The target is helix-loop-helix protein 15, from nematodes of the order Rhabditida. The site on it is a largely hydrophobic helix face together with a neighbouring loop, and the binder is a nanobody.

Target sequence: MLMEDGGLDTTSEEYRKLSKAERRKRRRATPKYRNLHATRERIRVESFNMAFSQLRALLPTLPVEKKLSKIEILRFSIAYISFLDNLLQ

Starting nanobody: EVQLVESGGGLVQPGGSLTLSCAASGSTFYIFIAAWYRQAPGKKRELVAGIVGNGRGMYADSVKGRFTISRDNAKNSVYLQMNSLRAEDTAVYYCAVVLRDDPQDTHWGQGTLVTVSS

Predicted structure:
Amino acid sequence: MLMEDGGLDTTSEEYRKLSKAERRKRRRATPKYRNLHATRERIRVESFNMAFSQLRALLPTLPVEKKLSKIEILRFSIAYISFLDNLLQ
Amino acid sequence: EVQLVESGGGLVQPGGSLTLSCAASGSTFYIFIAAWYRQAPGKKRELVAGIVGNGRGMYADSVKGRFTISRDNAKNSVYLQMNSLRAEDTAVYYCAVVLRDDPQDTHWGQGTLVTVSS
């Protein structure tokens, strides 16, 4: 017997005997929870990647260059900000 | 190791022109930032001009309209065209670069003396 809770039978005697931690583990294994979590993870990853794209767009283009990795974007941004700070003195 | 060799300094009269050159040699990678600094006796080293990536030259207010920075990526070289030179431009000029592979470190040349005097 499957319940509305993502296919988890929360009325079974086995389920009701579980600890709080074990019940949480089983709920997180349900298709409903996994789909919701996957959607939230996708949004978080997309936001993170978009922020890097926005940061990269603020940097000047480089001559004959390969695509920059995320760590390269950060380190170049730090160097660029330091250069601009020096220029404004 | 990157080695920077400056040239083009010398003695020039006020109103004159000089072109400074800076060549990067050794195991050279892509230059993210190329800049010229100068230091007059008894003064702090100051940024004169810089180029970041493929961007436009940026200049200290004291040299805008008189100095032009450029780069030649094929030769790994950086240039400073100095026009309408004044006595206050007298200084040792230093080339500095920040490399793609090590953007947290600045590599400096040994300097070239520019003297603007009558």

The target's loop contributes Pro60 to Val64, and its helix contributes side chains from Arg75 to Leu87. Residues are numbered sequentially along each chain, not by an antibody scheme. Every structure here, and every gain, loss or tie, is computed rather than measured.

## Trial 1: Ile33Thr

Ile33, in the binder's CDR1, rests against Ala79 and Phe83 of the target helix. What happens when Ile33Thr makes it smaller and more polar?

The variant scores below the starting design, so isoleucine stays. No reliable pose emerges, but a hydroxyl group is probably a poor substitute for hydrocarbon against this nonpolar patch.

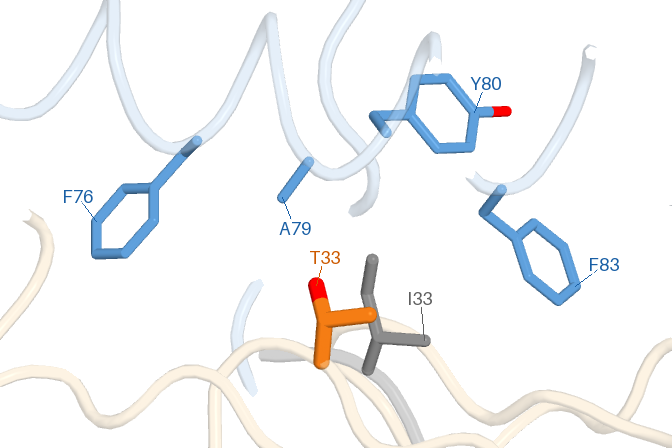
Ile33Thr, with the old side chain in gray, the new one in orange, and target residues Phe76, Ala79, Tyr80 and Phe83 in blue. Dashes in these pictures mark polar contacts in a single prediction; some don't hold up in repeat predictions, and the text doesn't count them.

## Trial 2: Asn54Ile

In CDR2, the backbone of Asn54 forms a hydrogen bond with the backbone of the target's Thr61. Does Asn54Ile matter, when that bond needs no particular side chain?

Predicted affinity increases greatly, and this becomes the best design so far. Ile54 keeps the backbone bond and also lies against the target's Thr61 and Pro63. The gain likely comes from burying nonpolar surface beside an existing hydrogen bond.

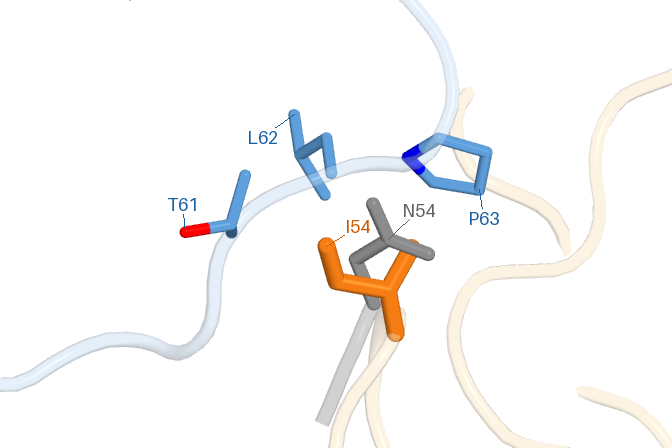
Asn54Ile beside target residues Thr61, Leu62 and Pro63.

## Trial 3: Gln104Leu

Gln104, in CDR3, touches the target's Arg75 and forms a hydrogen bond with it. How does Gln104Leu fare, exchanging an amide for hydrocarbon?

It scores above the best design so far and is carried forward with Ile54. Leu104 gives up the hydrogen bond but stays against Arg75 and reaches the target's Ile78. In this design, the added hydrophobic contact seems to outweigh the lost bond.

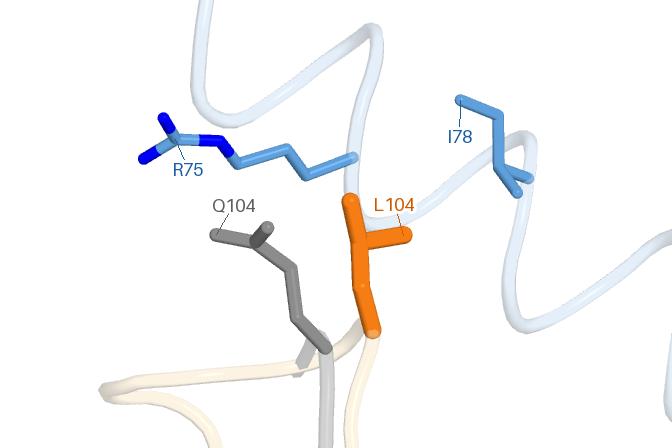
Gln104Leu with target residues Arg75 and Ile78.

## Trial 4: Val52Lys

Val52 of CDR2 sits among the target's Pro60, Tyr80 and Phe83. What does Val52Lys do by placing a long, charged side chain there?

Predicted affinity decreases sharply, and the change is dropped. The complex cannot be modelled with confidence. Lysine is probably too long for the space, and its charge would be costly to bury.

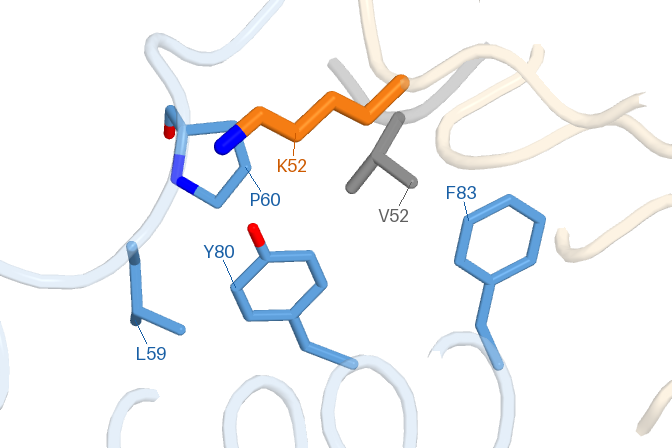
Val52Lys, laid onto the earlier design's pose, with target residues Leu59, Pro60, Tyr80 and Phe83.

## Trial 5: Gly53Trp

The binder's Gly53, also in CDR2, only grazes Thr61, Leu62 and Pro63 of the target loop. What follows when Gly53Trp supplies a large ring?

This variant scores far below the best design so far. Trp53 does contact the target's Pro60, Leu62, Pro63 and Phe76, but the binder's Phe32 loses Leu62, and its Ile54 loses the backbone bond to Thr61. The ring appears to wedge the loops apart, costing more than its own contacts bring.

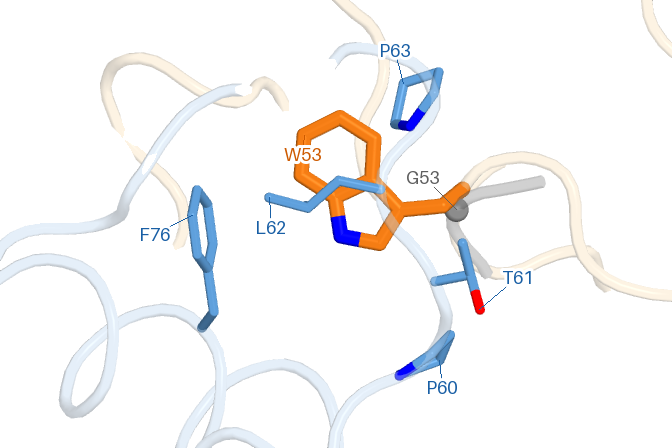
Gly53Trp with target residues Pro60, Thr61, Leu62, Pro63 and Phe76.

## Trial 6: Leu104Phe

The binder's Leu104 lies against the target's Arg75 and Ile78. How does an aromatic side chain compare, in Leu104Phe?

There is a large decrease in predicted affinity, so leucine remains. With no dependable pose to inspect, we can only infer that a rigid ring fits this spot poorly.

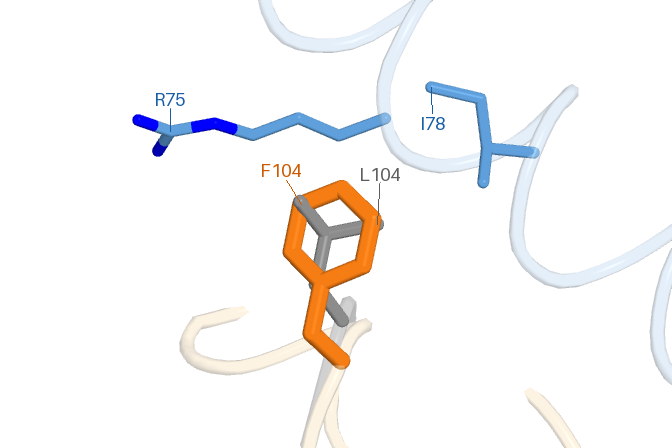
Leu104Phe beside target residues Arg75 and Ile78.

## Trial 7: Val52Leu

Return to the binder's Val52, set among the target's Pro60, Tyr80 and Phe83. Val52Leu keeps it hydrophobic, adds a carbon and moves the branch point outward. What would you expect?

The design scores far below the best so far and yields no trustworthy pose. Since both leucine and lysine lose, the likely requirement is valine's compact shape, and valine is kept.

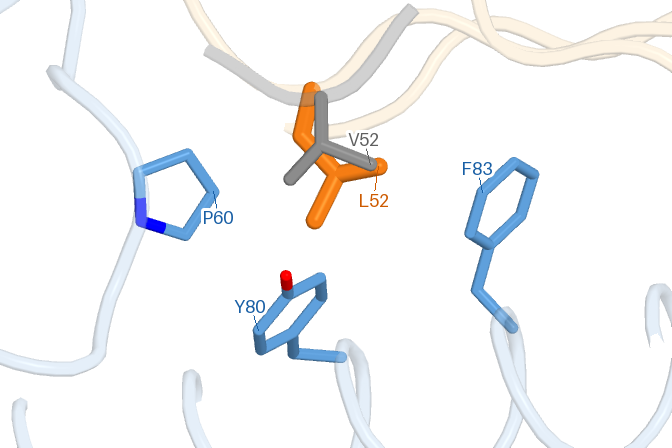
Val52Leu among target residues Pro60, Tyr80 and Phe83.

## Trial 8: Leu104Thr

Leu104Thr puts a short, polar residue where the binder's leucine meets the target's Arg75 and Ile78. Which way does the prediction move?

Predicted affinity is essentially unchanged, and Leu104 stays. Thr104 touches only Arg75, and the binder's Phe32 loses contact with the target's Ala79. Meanwhile, the binder's Arg100 gains a hydrogen bond to the backbone of target Val64, and binder Asp101 gains a salt bridge with target Lys66. These gains may offset the losses.

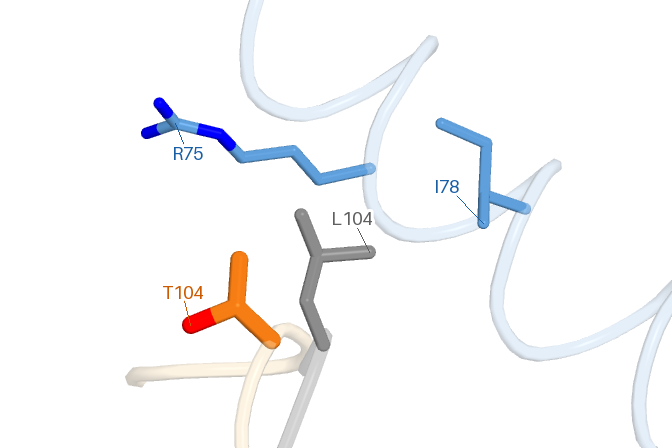
Leu104Thr with target residues Arg75 and Ile78.

## Trial 9: Ala35Leu

Ala35, in the binder's CDR1, makes no steady contact with the target. What comes of extending its reach with Ala35Leu?

Predicted affinity decreases steeply, and alanine is retained. No reliable pose is found, so contacts do not explain the loss. Leucine may crowd neighbouring binder residues that shape the interface.

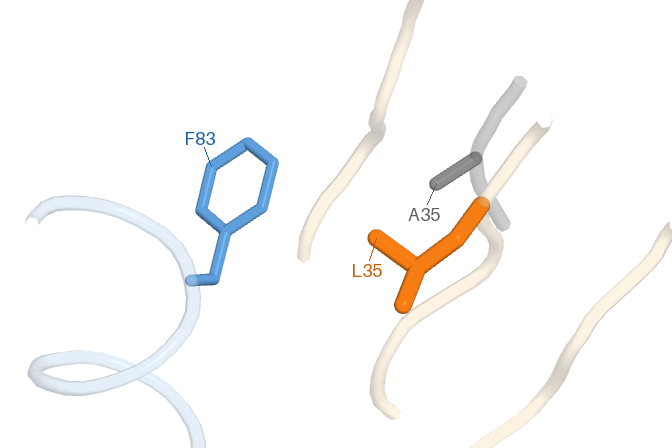
Ala35Leu with target residue Phe83.

## Trial 10: Leu104Trp

Tryptophan can stack against arginine, and the binder's Leu104 touches the target's Arg75 as well as Ile78. How does Leu104Trp do?

It scores far below the best design so far and is set aside. The binder has no convincing placement, as with phenylalanine, which suggests that this position has little room for aromatic bulk.

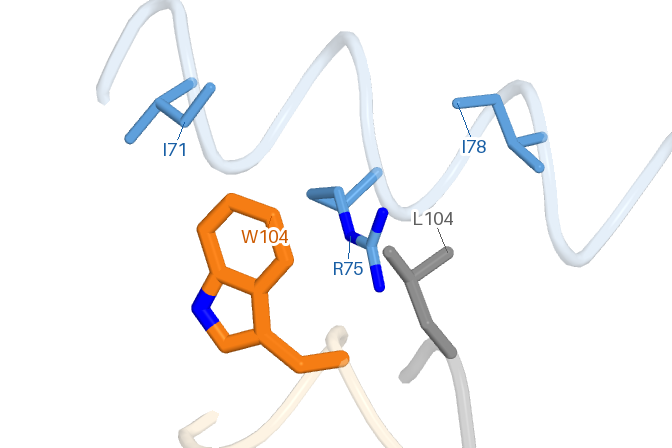
Leu104Trp with target residues Ile71, Arg75 and Ile78.

## Trial 11: Ile33Phe

The binder's Ile33 covers the target's Ala79 and Phe83. What if Ile33Phe offers that phenylalanine an aromatic partner?

The result is a large decrease in predicted affinity, and Ile33 stays. The pose is too uncertain to show new contacts, but the ring plausibly needs more space than the helix leaves.

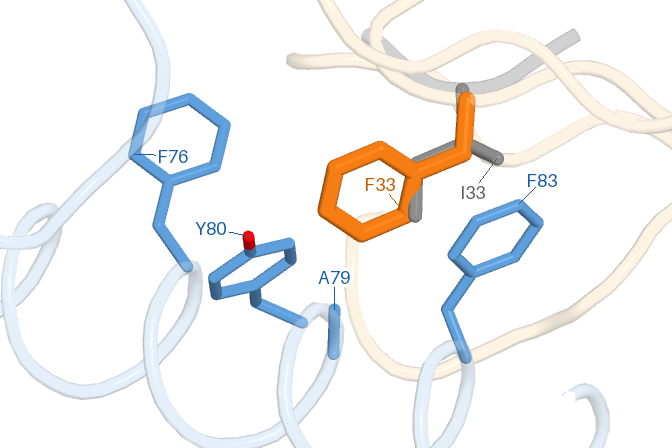
Ile33Phe with target residues Phe76, Ala79, Tyr80 and Phe83.

## Trial 12: Ile33Thr

Ile33Thr again alters the contact with the target's Ala79 and Phe83, now in a binder carrying Ile54 and Leu104. Does that background alter the answer?

The direction is the same, and this time the variant scores far below the best design so far. Again there is no settled pose. The other changes apparently cannot make up for isoleucine's nonpolar contact with the helix.

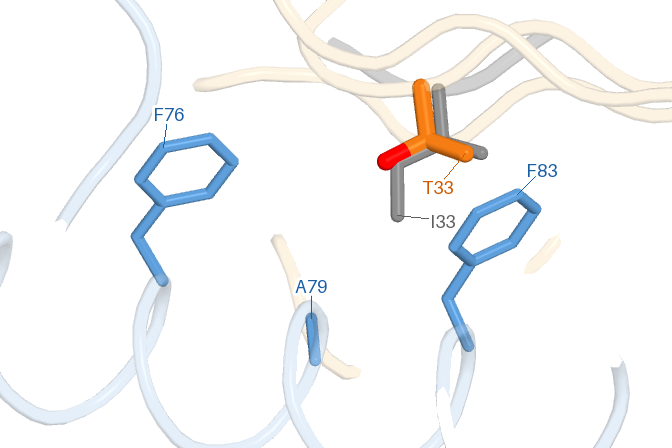
Ile33Thr with target residues Phe76, Ala79 and Phe83.

## Trial 13: Ile33Trp

Ile33Trp puts the largest side chain where the binder's isoleucine meets the target's Ala79 and Phe83. What does so much surface do here?

Predicted affinity decreases greatly, and no credible pose results. Crowding is the likely cause. With threonine and both rings losing, the position seems sensitive to size and shape, and it keeps its isoleucine.

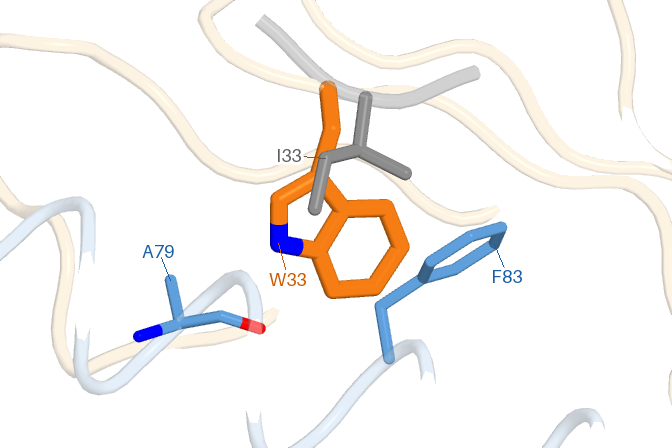
Ile33Trp beside target residues Ala79 and Phe83.

## Trial 14: Gly53Glu

The binder's Gly53 lightly brushes the target's Thr61, Leu62 and Pro63. How does a flexible, charged side chain fare there, in Gly53Glu?

It scores far below the best design so far, and glycine remains. Glu53 contacts Thr61 and Leu62, and binder Met58 gains target Leu84. However, the binder's Phe32 and Arg100 lose the target's Leu62 and Lys66 respectively, and the backbone bond from binder Ile54 to Thr61 disappears. Tryptophan breaks the same bond, so glycine probably allows a close approach that these side chains block.

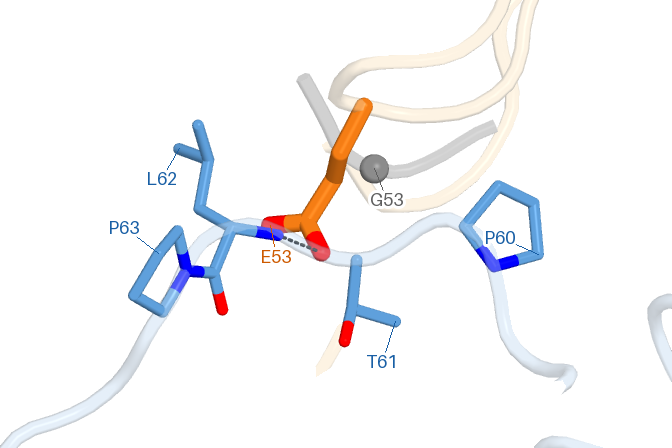
Gly53Glu with target residues Pro60, Thr61, Leu62 and Pro63.

## Trial 15: Arg100Met

Arg100, in CDR3, touches the target's Phe76 and Lys66, with its positive charge near the lysine's. What is the effect of Arg100Met, which keeps a long side chain but has no charge?

Predicted affinity increases, and the change is carried forward. Met100 keeps Phe76 and settles against the target's Leu62, Pro63 and Val64. Relief of charge repulsion and better hydrophobic packing may both contribute, and this trial cannot separate them.

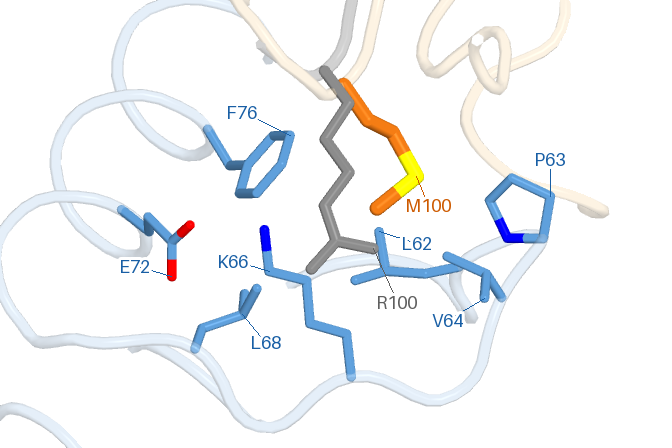
Arg100Met with target residues including Leu62, Pro63, Val64, Lys66 and Phe76.

## Trial 16: Leu104Gln

With Met100 in the binder, Leu104Gln restores the starting residue where leucine touches the target's Arg75 and Ile78. What does the reversal do?

The variant scores about level with the best design so far, which keeps Leu104. Gln104 touches Arg75 and regains its hydrogen bond, but loses Ile78, apparently an even trade. Leucine's earlier advantage may depend on the rest of CDR3, though the contacts do not show why.

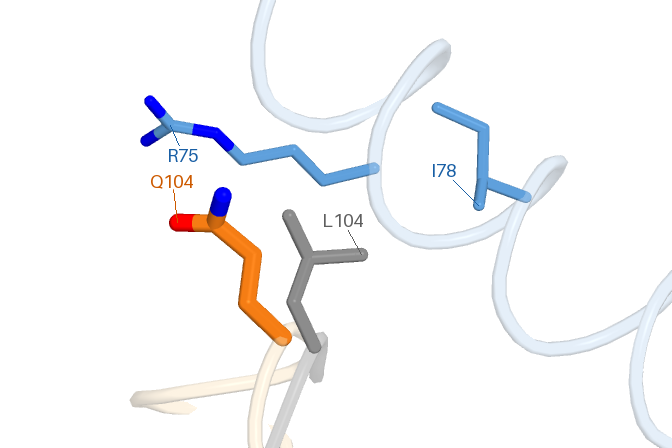
Leu104Gln beside target residues Arg75 and Ile78.

## What the predictions favor

The best design overall carries Asn54Ile, Arg100Met and Gln104Leu. It scores far above the start, and its interface is predicted with moderate confidence.

Final nanobody: EVQLVESGGGLVQPGGSLTLSCAASGSTFYIFIAAWYRQAPGKKRELVAGIVGIGRGMYADSVKGRFTISRDNAKNSVYLQMNSLRAEDTAVYYCAVVLMDDPLDTHWGQGTLVTVSS

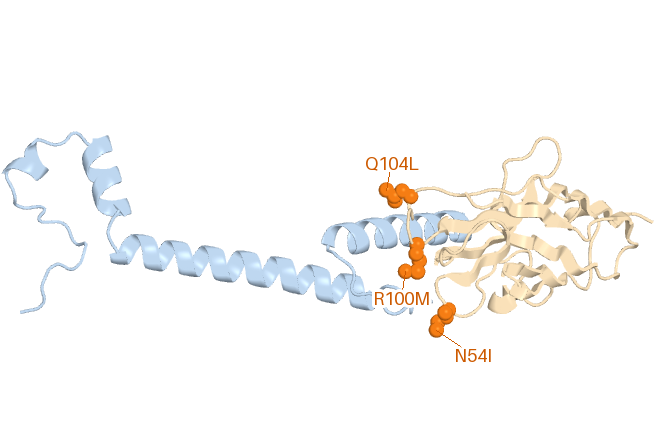
The whole final complex, with the target in pale blue, the binder in pale orange, and side chains that differ from the start as orange spheres.

Against the target helix, the predictions favor closely fitted aliphatic side chains. The binder's Ile33 covers target Ala79 and Phe83, and its Val52 fits among target Pro60, Tyr80 and Phe83. The binder's Leu47 and Met58 also meet target Phe83 and Leu87, and its Tyr37 forms a hydrogen bond with target Asn86, although no trial tests these positions.

Along the target loop, they favor glycine at binder position 53, isoleucine at 54 with its backbone bonded to target Thr61, and an uncharged, flexible methionine at 100. The binder's Tyr30 and Phe32, also untested, add aromatic contacts nearby. Binder position 104 is more tolerant: leucine serves well, and threonine or glutamine can match it in some backgrounds.

The predictions disfavor aromatic rings at binder positions 33 and 104, threonine at 33, longer side chains at 35, 52 and 53, and probably a positive charge beside the target's Lys66. Added hydrophobic surface is expected to strengthen binding only where it fits without displacing the contacts already there.